# Binding a strand edge and a helix face on a Pseudomonas protein

An exposed strand edge offers backbone hydrogen bonds, while a neighbouring helix offers small hydrophobic side chains bordered by charges. A binder covering both must align its backbone with one and fit its side chains against the other. That is the problem posed by this target, an adenylyltransferase/cytidyltransferase family protein from Pseudomonas.

Target sequence: MKLNYYSLSAIAHKTLKGDLGYTSGVFDLFHQGHKLYLEKCKTLCDTLIIGVDNDSLVKTNKGEDRPFETIEKRIANVVALGLADEIFIKTGSSEDIFETIRLNKYFVPKNRSIAQRRTLLLERLSIEAIVLPYTEGISITLISQLDS

Starting minibinder, 94 residues: SLELLPDNDFLLITVEPGGQTLRFIVFRRDGKLTVYVVLGQKVVRHVPAKDPKDAEEIIEQAVAIFEDAKDKSLEERREALAAFFEALAEESDD

In silico complex, binder last:
């Protein structure tokens, strides 16, 4: 039986191997688009670290009616994929992660912009920002019918 | 240990009985523990636990049930885990 504690501090004290990739998200109402995005992230790094926004951070960023699922359920769905080498509950901005963990790559879904301050920080820390495709939570059947 | 688990945090427990990966996630929120069981790429069920010892006993029993069903299909094993957790949830007077 392998016991793993997951926090930003615990991850920072581990010896992690190879290229370290990081991505974060809400991962609310987990769907095929989240899976495909995270699968792509994993192919582009040796160690994938995933931050999942806690409930209060989501409410601050997206409004009081979000998230639809609790942090427990959102974490459990991400864990179930088996793609995360490290996973933690994110309580602050990604800048905290950038300055705490010696990352090689930061993955961002195509539908999200990166603020100039973050871009400059990533450059200073030699973290490569990689923009990846992302499909919203539309069913695969509906997407096929639209045939775009 | 589960006793060291901070509030608003979680512990991932991975076991590989007979080479098949079975995962448990123990969350602590507002002092309350919840145990999730994950098989394959699916969360099967979850149940509250009274304290860290209860959570460990739930996990040990779930592993035993999974091992006892080693000759069954993965779906049958998933159903056995689900039935166990559902029975625990119905013990509402715990």
């Amino acid at each position: 039986m392998k016991l793993n504690y997951y926090s930003l501090s615990a991850i920072a004290h581990k010896t992690l191997k190879g290229d370290l990739g990081y991505t974060s998200g809400v991962f609310d109402l987990f769907h095929q688009g989240h899976k495909l995005y995270l699968e792509k992230c994993k192919t582009l790094c040796d160690t994938l670290i995933i931050g999942v926004d806690n409930d209060s951070l989501v409410k601050t960023n997206k409004g009081e009616d979000r998230p639809f699922e609790t942090i427990e359920k959102r974490i459990a769905n991400v864990v179930a994929l088996g793609l995360a080498d490290e996973i933690f509950i994110k309580t602050g901005s990604s800048e905290d992660i950038f300055e705490t963990i010696r990352l090689n790559k930061y993955f961002v879904p195509k539908n999200r912009s990166i603020a100039q301050r973050r871009t400059l920080l990533l450059e200073r820390l030699s973290i490569e920002a990689i923009v990846l495709p992302y499909t919203e939570g539309i069913s695969i059947t509906l997407i096929s019918q639209l045939d775009s | 240990s589960l006793e060291l688990l901070p509030d608003n945090d979680f512990l991932l427990i991975t076991v590989e009985p007979g080479g098949q990966t079975l995962r448990f996630i123990v969350f602590r929120r507002d002092g309350k523990l919840t145990v999730y069981v994950v098989l394959g790429q699916k969360v099967v069920r979850h149940v509250p636990a009274k304290d860290p010892k209860d959570a460990e006993e739930i996990i040990e029993q779930a592993v035993a049930i999974f091992e006892d069903a080693k000759d069954k299909s993965l779906e049958e094993r998933r159903e056995a885990l689900a039935a166990f957790f559902e029975a625990l949830a119905e013990e509402s007077d715990d």

Every structure and binding verdict here is a computed prediction, not a measurement.

Initially, the binder's first strand pairs with the target, L12 and T14 making backbone hydrogen bonds to target N4 and K2. Binder I25, F27, Y36, V38 and V43 lie against the target helix spanning E72 to A80. Binder R29 forms salt bridges with target D55 and E72.

Each trial edits the current lead, the best binder so far, and is compared with it. Edits carry forward only when they produce a new lead.

## The pairing strand and the loops

Q: In trial 1, does L12→W + F27→P make the binder bind better?

A: No, it is predicted to bind worse. Binder L12 packs against target Y6 and V79, and F27, on the second strand, against target E72 and I75. The variant has no reliable pose. Tryptophan may crowd the interface, and proline may disrupt the strand while removing an aromatic ring, but the effects cannot be separated.

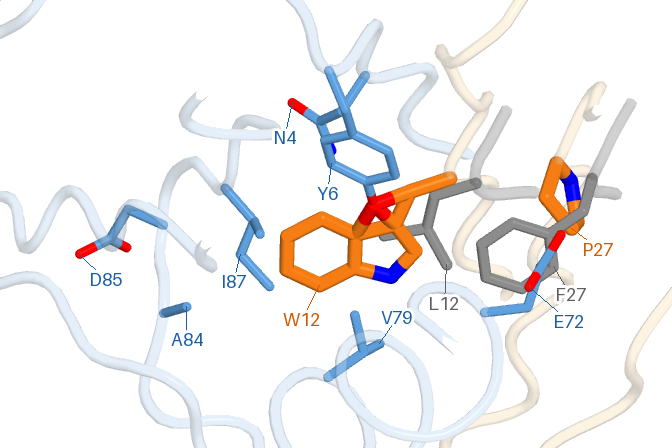
L12→W + F27→P, with old side chains gray, new ones orange, and target residues, including N4, Y6, E72 and V79, blue. Only one of the repeated predictions is pictured each time, with dashes for its possible hydrogen bonds; the text counts only contacts that most of the models share.

Q: Is trial 2, D9→L + Q41→V, a gain or a loss for binding?

A: Seemingly a loss, as modelled. Both are binder loop positions: D9 grazes target Y6, S7 and I89, and Q41 grazes target K35, A80 and L81. The variant cannot be placed with confidence, which such light contacts do not explain.

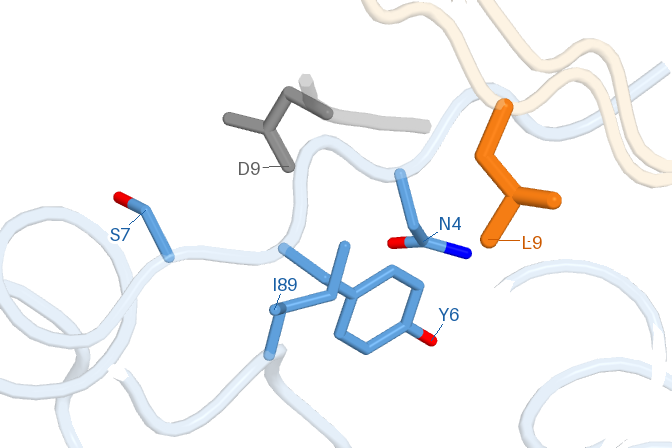
D9→L, laid onto the earlier design's pose beside target N4, Y6, S7 and I89.

Q: Is N8→D, in trial 3, likely to make the binder stickier?

A: No, predicted binding is about unchanged. This loop residue only brushes target I89, whether amide or acid, so the added charge probably has little to act on. Elsewhere, binder L11 loses its packing against target L3 without evident cost.

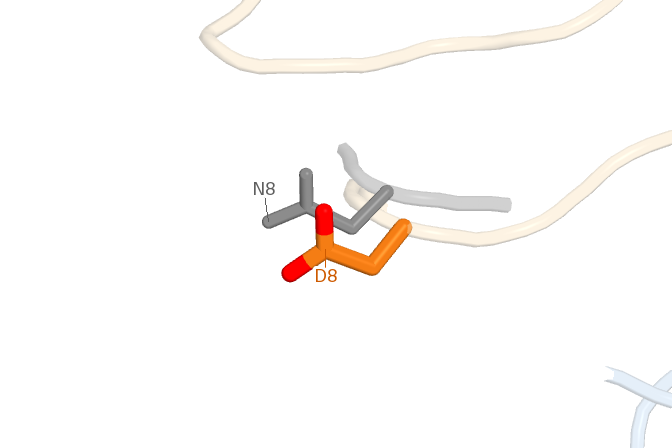
N8→D, with no target residue close enough to draw.

Q: Does trial 4, D9→M + L12→E, bind less or more avidly than the current lead?

A: More avidly, by prediction, and both edits carry forward. Where D9 only skimmed the target, M9 packs against target Y5, plausibly because a flexible, nonpolar side chain suits an aromatic ring. Binder position 12 gives up its packing against target Y6 and V79, and its backbone partner changes from target N4 to K2.

The whole pose shifts. Binder F10 now pairs with the backbone of target N4 and packs against target N4 and V79, leaving target I89. Binder L11 loses its contacts with target N4 and Y5. The gain may come from this rearrangement, and neither edit can claim it alone.

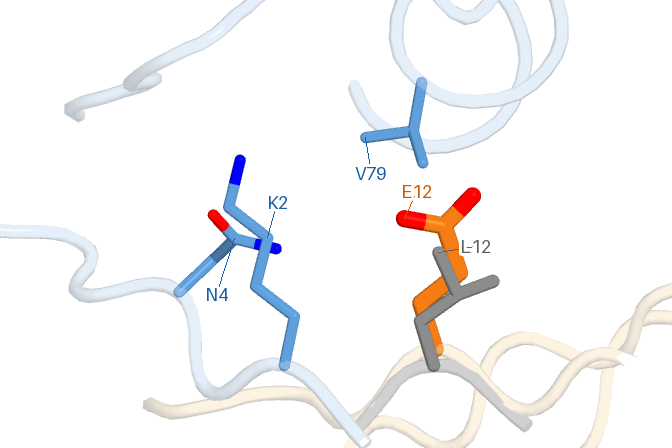
L12→E, with the old binder laid onto the new pose beside target K2, N4 and V79.

## The sheet face and the side chains of the pairing strand

Q: How would you characterise the effect of F27→W in trial 5?

A: Strongly unfavourable: predicted binding suffers greatly. In the current lead, F27 sits among target Y6, E72, I75 and A76. With tryptophan, no dependable pose emerges. The larger double ring probably does not fit this space between the target's strand and helix.

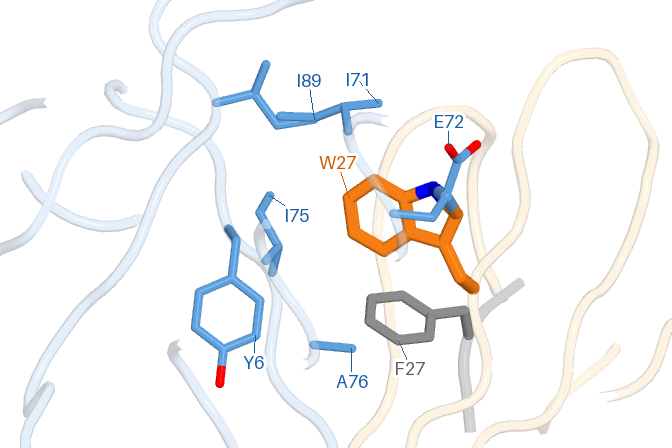
F27→W among target Y6, I71, E72, I75, A76 and I89.

Q: In what direction, if any, does L11→R + E75→N move binding in trial 6?

A: Sharply downward, in the prediction. Binder L11 lies against target M1 and L3, while binder E75, on the second helix, has no lasting target contact. The variant's placement is uncertain. A charge beside nonpolar partners is a plausible cause, though the helix edit could also affect the binder's fold.

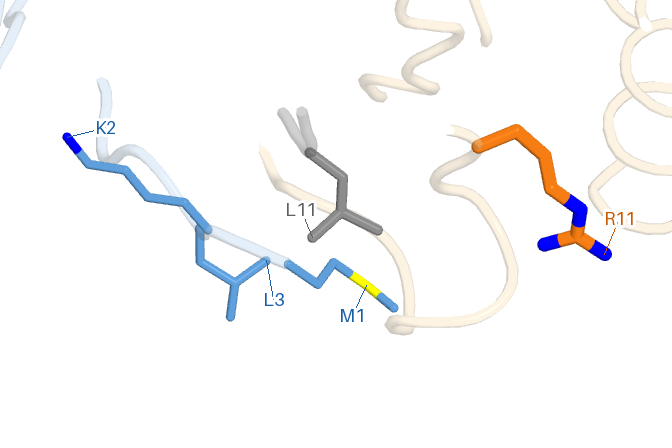
L11→R, laid onto the earlier design's pose beside target M1, K2 and L3.

Q: Does F27→L, in trial 7, improve binding?

A: No, computed binding is far worse. Leucine keeps the position hydrophobic, yet the binder no longer settles into a clear pose. It probably lacks the reach and flat surface with which phenylalanine spans target Y6, E72, I75 and A76.

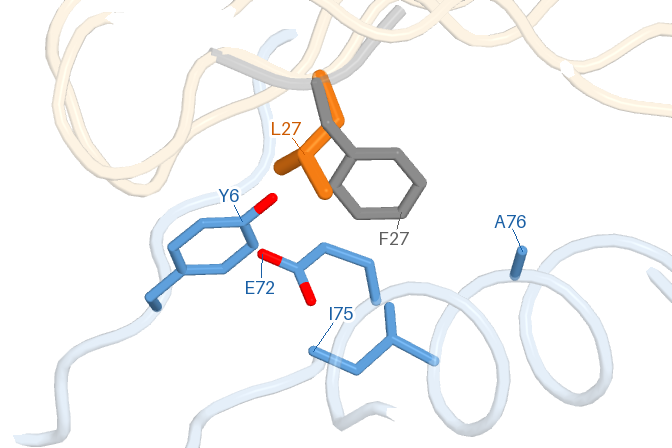
F27→L, laid onto the earlier design's pose beside target Y6, E72, I75 and A76.

Q: Is V38→Y a gain or a loss in trial 8?

A: A large predicted loss. Binder V38, on the third strand, rests against target A80, and the tyrosine variant has no trustworthy pose. An alanine lets a partner approach closely, so there may be room for valine here but not for a long aromatic side chain.

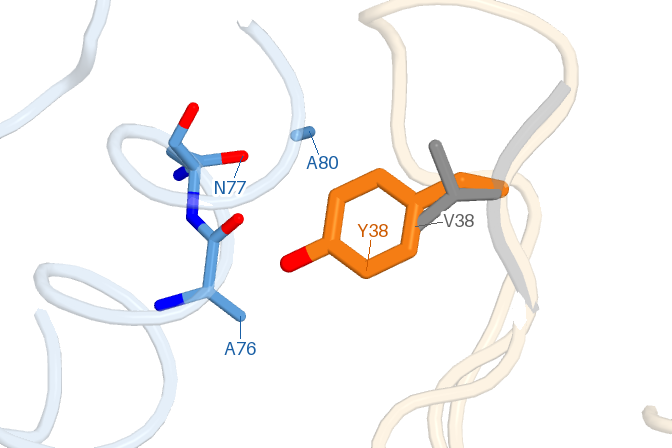
V38→Y, laid onto the earlier design's pose beside target A76, N77 and A80.

Q: Is I25→L likely to make the binder stickier in trial 9?

A: Yes, it is expected to be stickier, and L25 joins the current lead. This second-strand position packs against target A76 and V79 both before and after, so its partners alone do not explain the gain. Leucine branches farther from the backbone and may fit the same patch more comfortably.

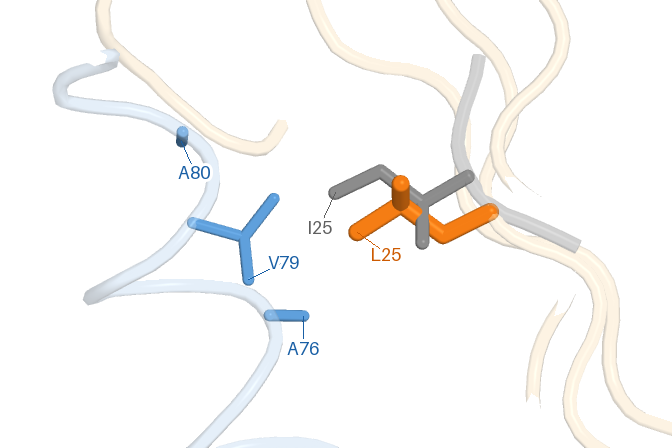
I25→L beside target A76, V79 and A80.

Q: Does trial 10, E12→Y + V38→I, bind less or more avidly?

A: Far less avidly, as computed. In the current lead, E12 pairs with the backbone of target K2, and V38 meets target A80. Both edits add bulk, and no convincing pose remains. Crowding at binder position 38 would agree with trial 8, but the tyrosine could equally be responsible.

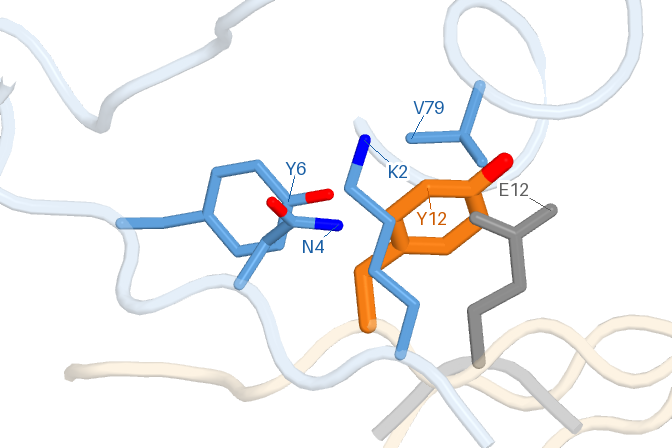
E12→Y beside target K2, N4, Y6 and V79.

## Around target E72 and the target's N-terminal strand

Q: What effect does I13→T + R29→G have in trial 11?

A: An unfavourable one: modelled binding suffers. Binder I13 packs against target M1, whereas T13 hardly reaches it. Binder R29 lies along target I71 and E72 and forms a salt bridge with the latter, which glycine cannot do. Elsewhere, binder F10 loses target I75, while binder N8 gains a backbone hydrogen bond with target Y6. The losses apparently outweigh that bond, though each edit's share is unknown.

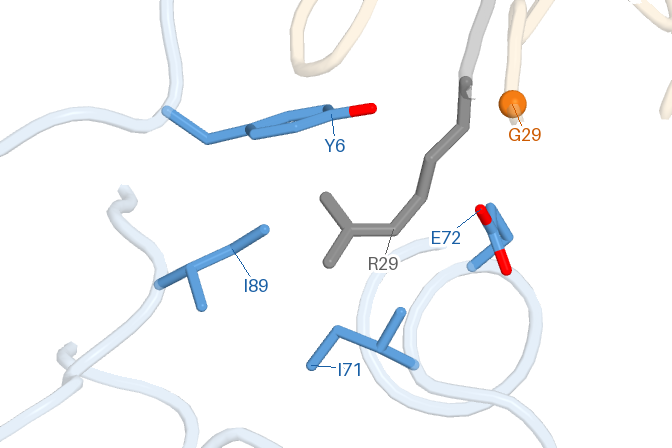
R29→G near target Y6, I71, E72 and I89.

Q: Which way, if any, does F27→Y move binding in trial 12?

A: Steeply downward, by prediction. Just one hydroxyl is added to the ring lodged among target Y6, E72, I75 and A76, yet the pose becomes unreliable. That group may clash or be buried without a partner. With the tryptophan and leucine results, this suggests a site closely matched to phenylalanine.

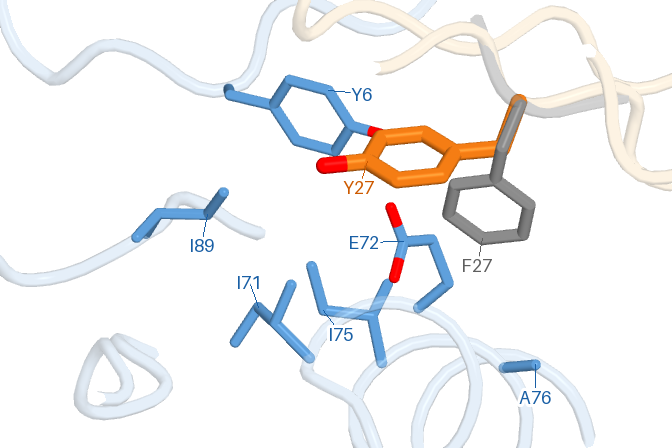
F27→Y, laid onto the earlier design's pose near target Y6, E72, I75 and I89.

Q: In trial 13, does L11→Y + K42→T make the binder bind better?

A: No, predicted binding goes down. Binder Y11 packs against target M1 and L3 as leucine does, and T42, on the fourth strand, grazes target A80 as lysine does. The contacts leave the decline unexplained.

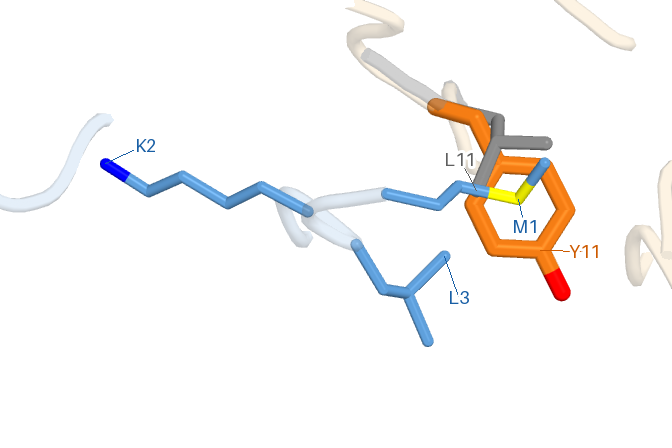
L11→Y beside target M1, K2 and L3.

Q: Is trial 14, R28→V, a gain or a loss?

A: Seemingly neither; the prediction is a wash. Binder R28, on the second strand, only brushes target Y6, and valine makes no consistent contact. Binder E12 gains a hydrogen bond to target N4 and binder R29 a salt bridge with target D55, while binder R23 stops packing against target A80. These changes may offset one another, and the edit is not kept.

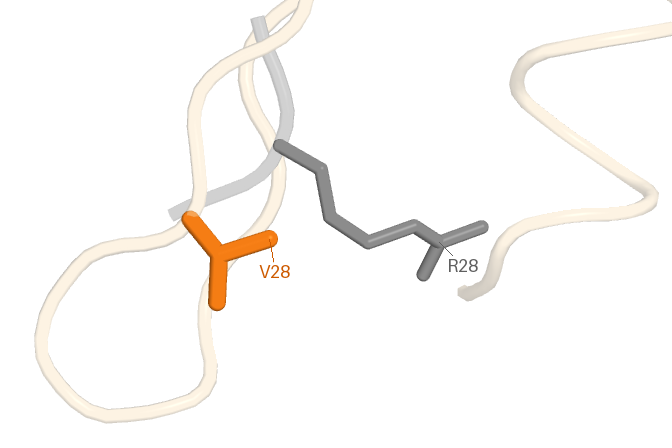
R28→V, with no target residue near enough to show.

## The third strand and the periphery

Q: Is Y36→V + V63→I, in trial 15, likely to make the binder stickier?

A: Yes, it is predicted to be stickier, and both edits enter the current lead. Binder Y36 packed against target E72, K73 and A76 and hydrogen-bonded to the backbone of target K73, whereas V36 only skims target E72 and A76. On the binder's first helix, I63 just reaches target M1, where V63 had no lasting contact.

Elsewhere, binder F10 and F27 gain packing against target I89, and binder T34 against target E72. Binder R23 loses its hydrogen bond and packing with target A80, and binder R29 its packing with target E72. Removing the bulky ring may let the sheet settle better, but neither edit is tested alone.

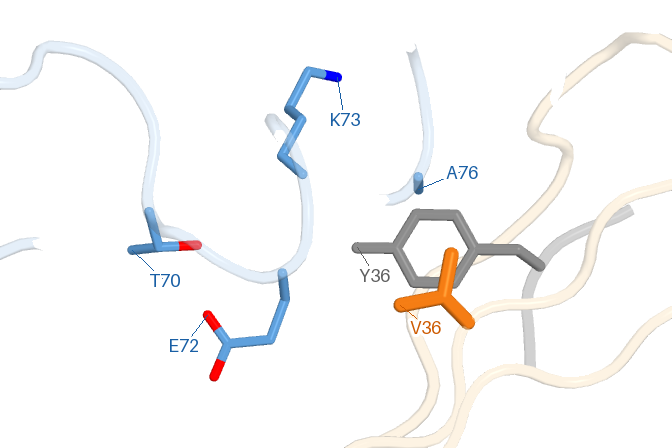
Y36→V beside target T70, E72, K73 and A76.

Q: Does trial 16, I59→V + R77→V, bind less or more avidly?

A: Less avidly, as modelled. These positions lie on the binder's first and second helices, and neither contacts the target steadily before or after. Still, binder F10 loses target V79 and binder T34 loses target E72, which suggests an indirect effect through the binder's fold.

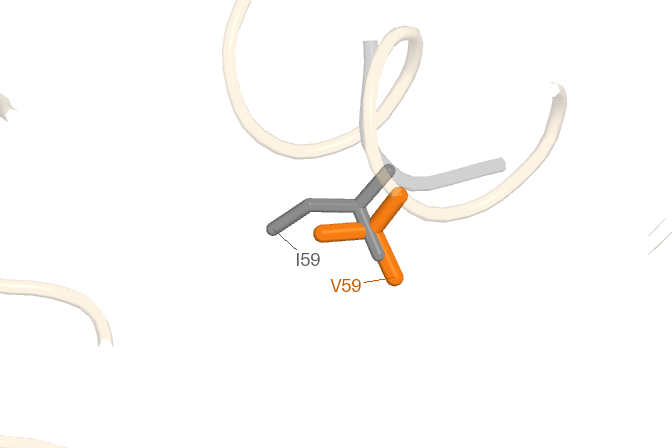
I59→V, with no target residue close enough to appear.

Q: How would you characterise V38→Y in trial 17, now alongside L25, V36 and I63?

A: Strongly unfavourable for predicted binding. Valine's packing against target A80 again gives way to an uncertain pose. Shrinking the neighbouring binder residue 36 apparently makes no room for a ring here.

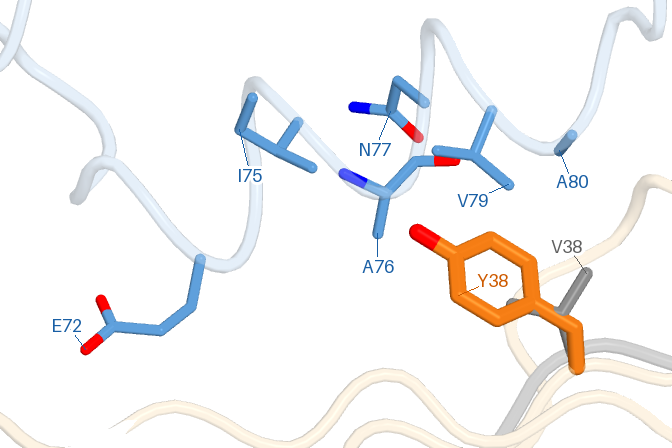
V38→Y, laid onto the earlier design's pose near target A76, N77, V79 and A80.

Q: In what direction, if any, does N8→D + E91→A move binding in trial 18?

A: Neither way; computed binding stays roughly put. Binder residue 8 grazes target Y6, S7, I89 and T91 in both forms, and binder residue 91, on the second helix, has no steady contact in either. As in trial 3, the loop seems to accept amide or acid.

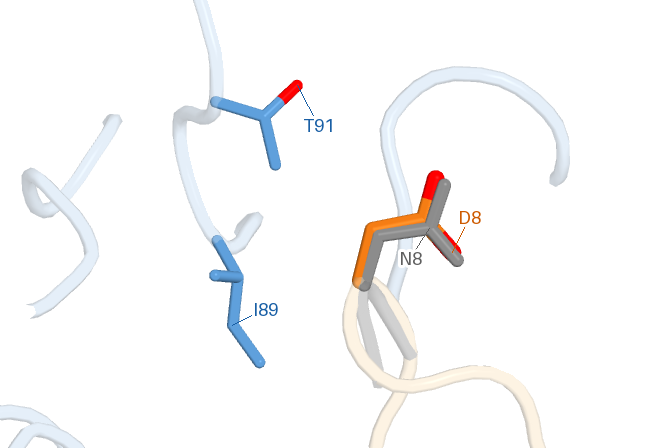
N8→D near target I89 and T91.

## The whole interface

The best design overall comes from trial 15 and carries D9→M + L12→E + I25→L + Y36→V + V63→I. It is predicted to bind far better than the start, with a confidently modelled interface.

Final sequence: SLELLPDNMFLEITVEPGGQTLRFLVFRRDGKLTVVVVLGQKVVRHVPAKDPKDAEEIIEQAIAIFEDAKDKSLEERREALAAFFEALAEESDD

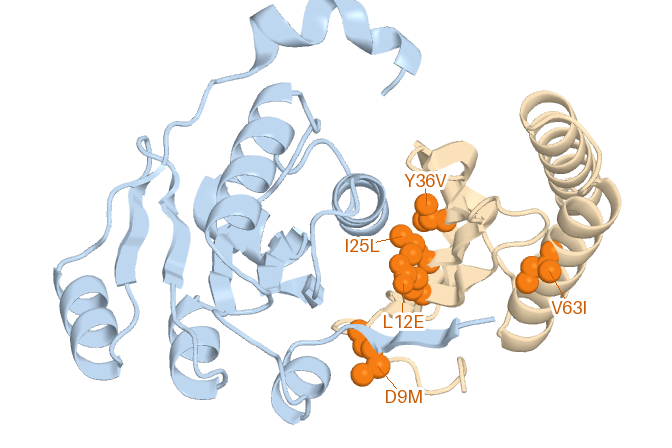
The final complex, with the target pale blue, the binder pale orange, and side chains that differ from the start as orange spheres.

Along the target's strand edge, the predictions favor backbone pairing: in this design, binder F10, E12 and T14 bond to target Y6, N4 and K2 respectively. Hydrophobic side chains surround those bonds, with M9 against target Y5, L11 against target L3 and Y5, and I13 against target M1 and L3. Binder F10 also reaches target I75, V79, I87 and I89.

Against the target helix, they favor phenylalanine at binder position 27, leucine at 25 over target A76 and V79, and compact valine at 38 opposite target A80. A small residue at binder position 36 and an arginine at 29, paired with target E72, also look useful, though that evidence comes from combined edits.

The predictions argue most clearly against tryptophan, tyrosine or leucine at binder position 27 and tyrosine at 38. Less certainly, they discourage arginine or tyrosine at 11, large aromatics at 12, and trimming I13 and R29 together.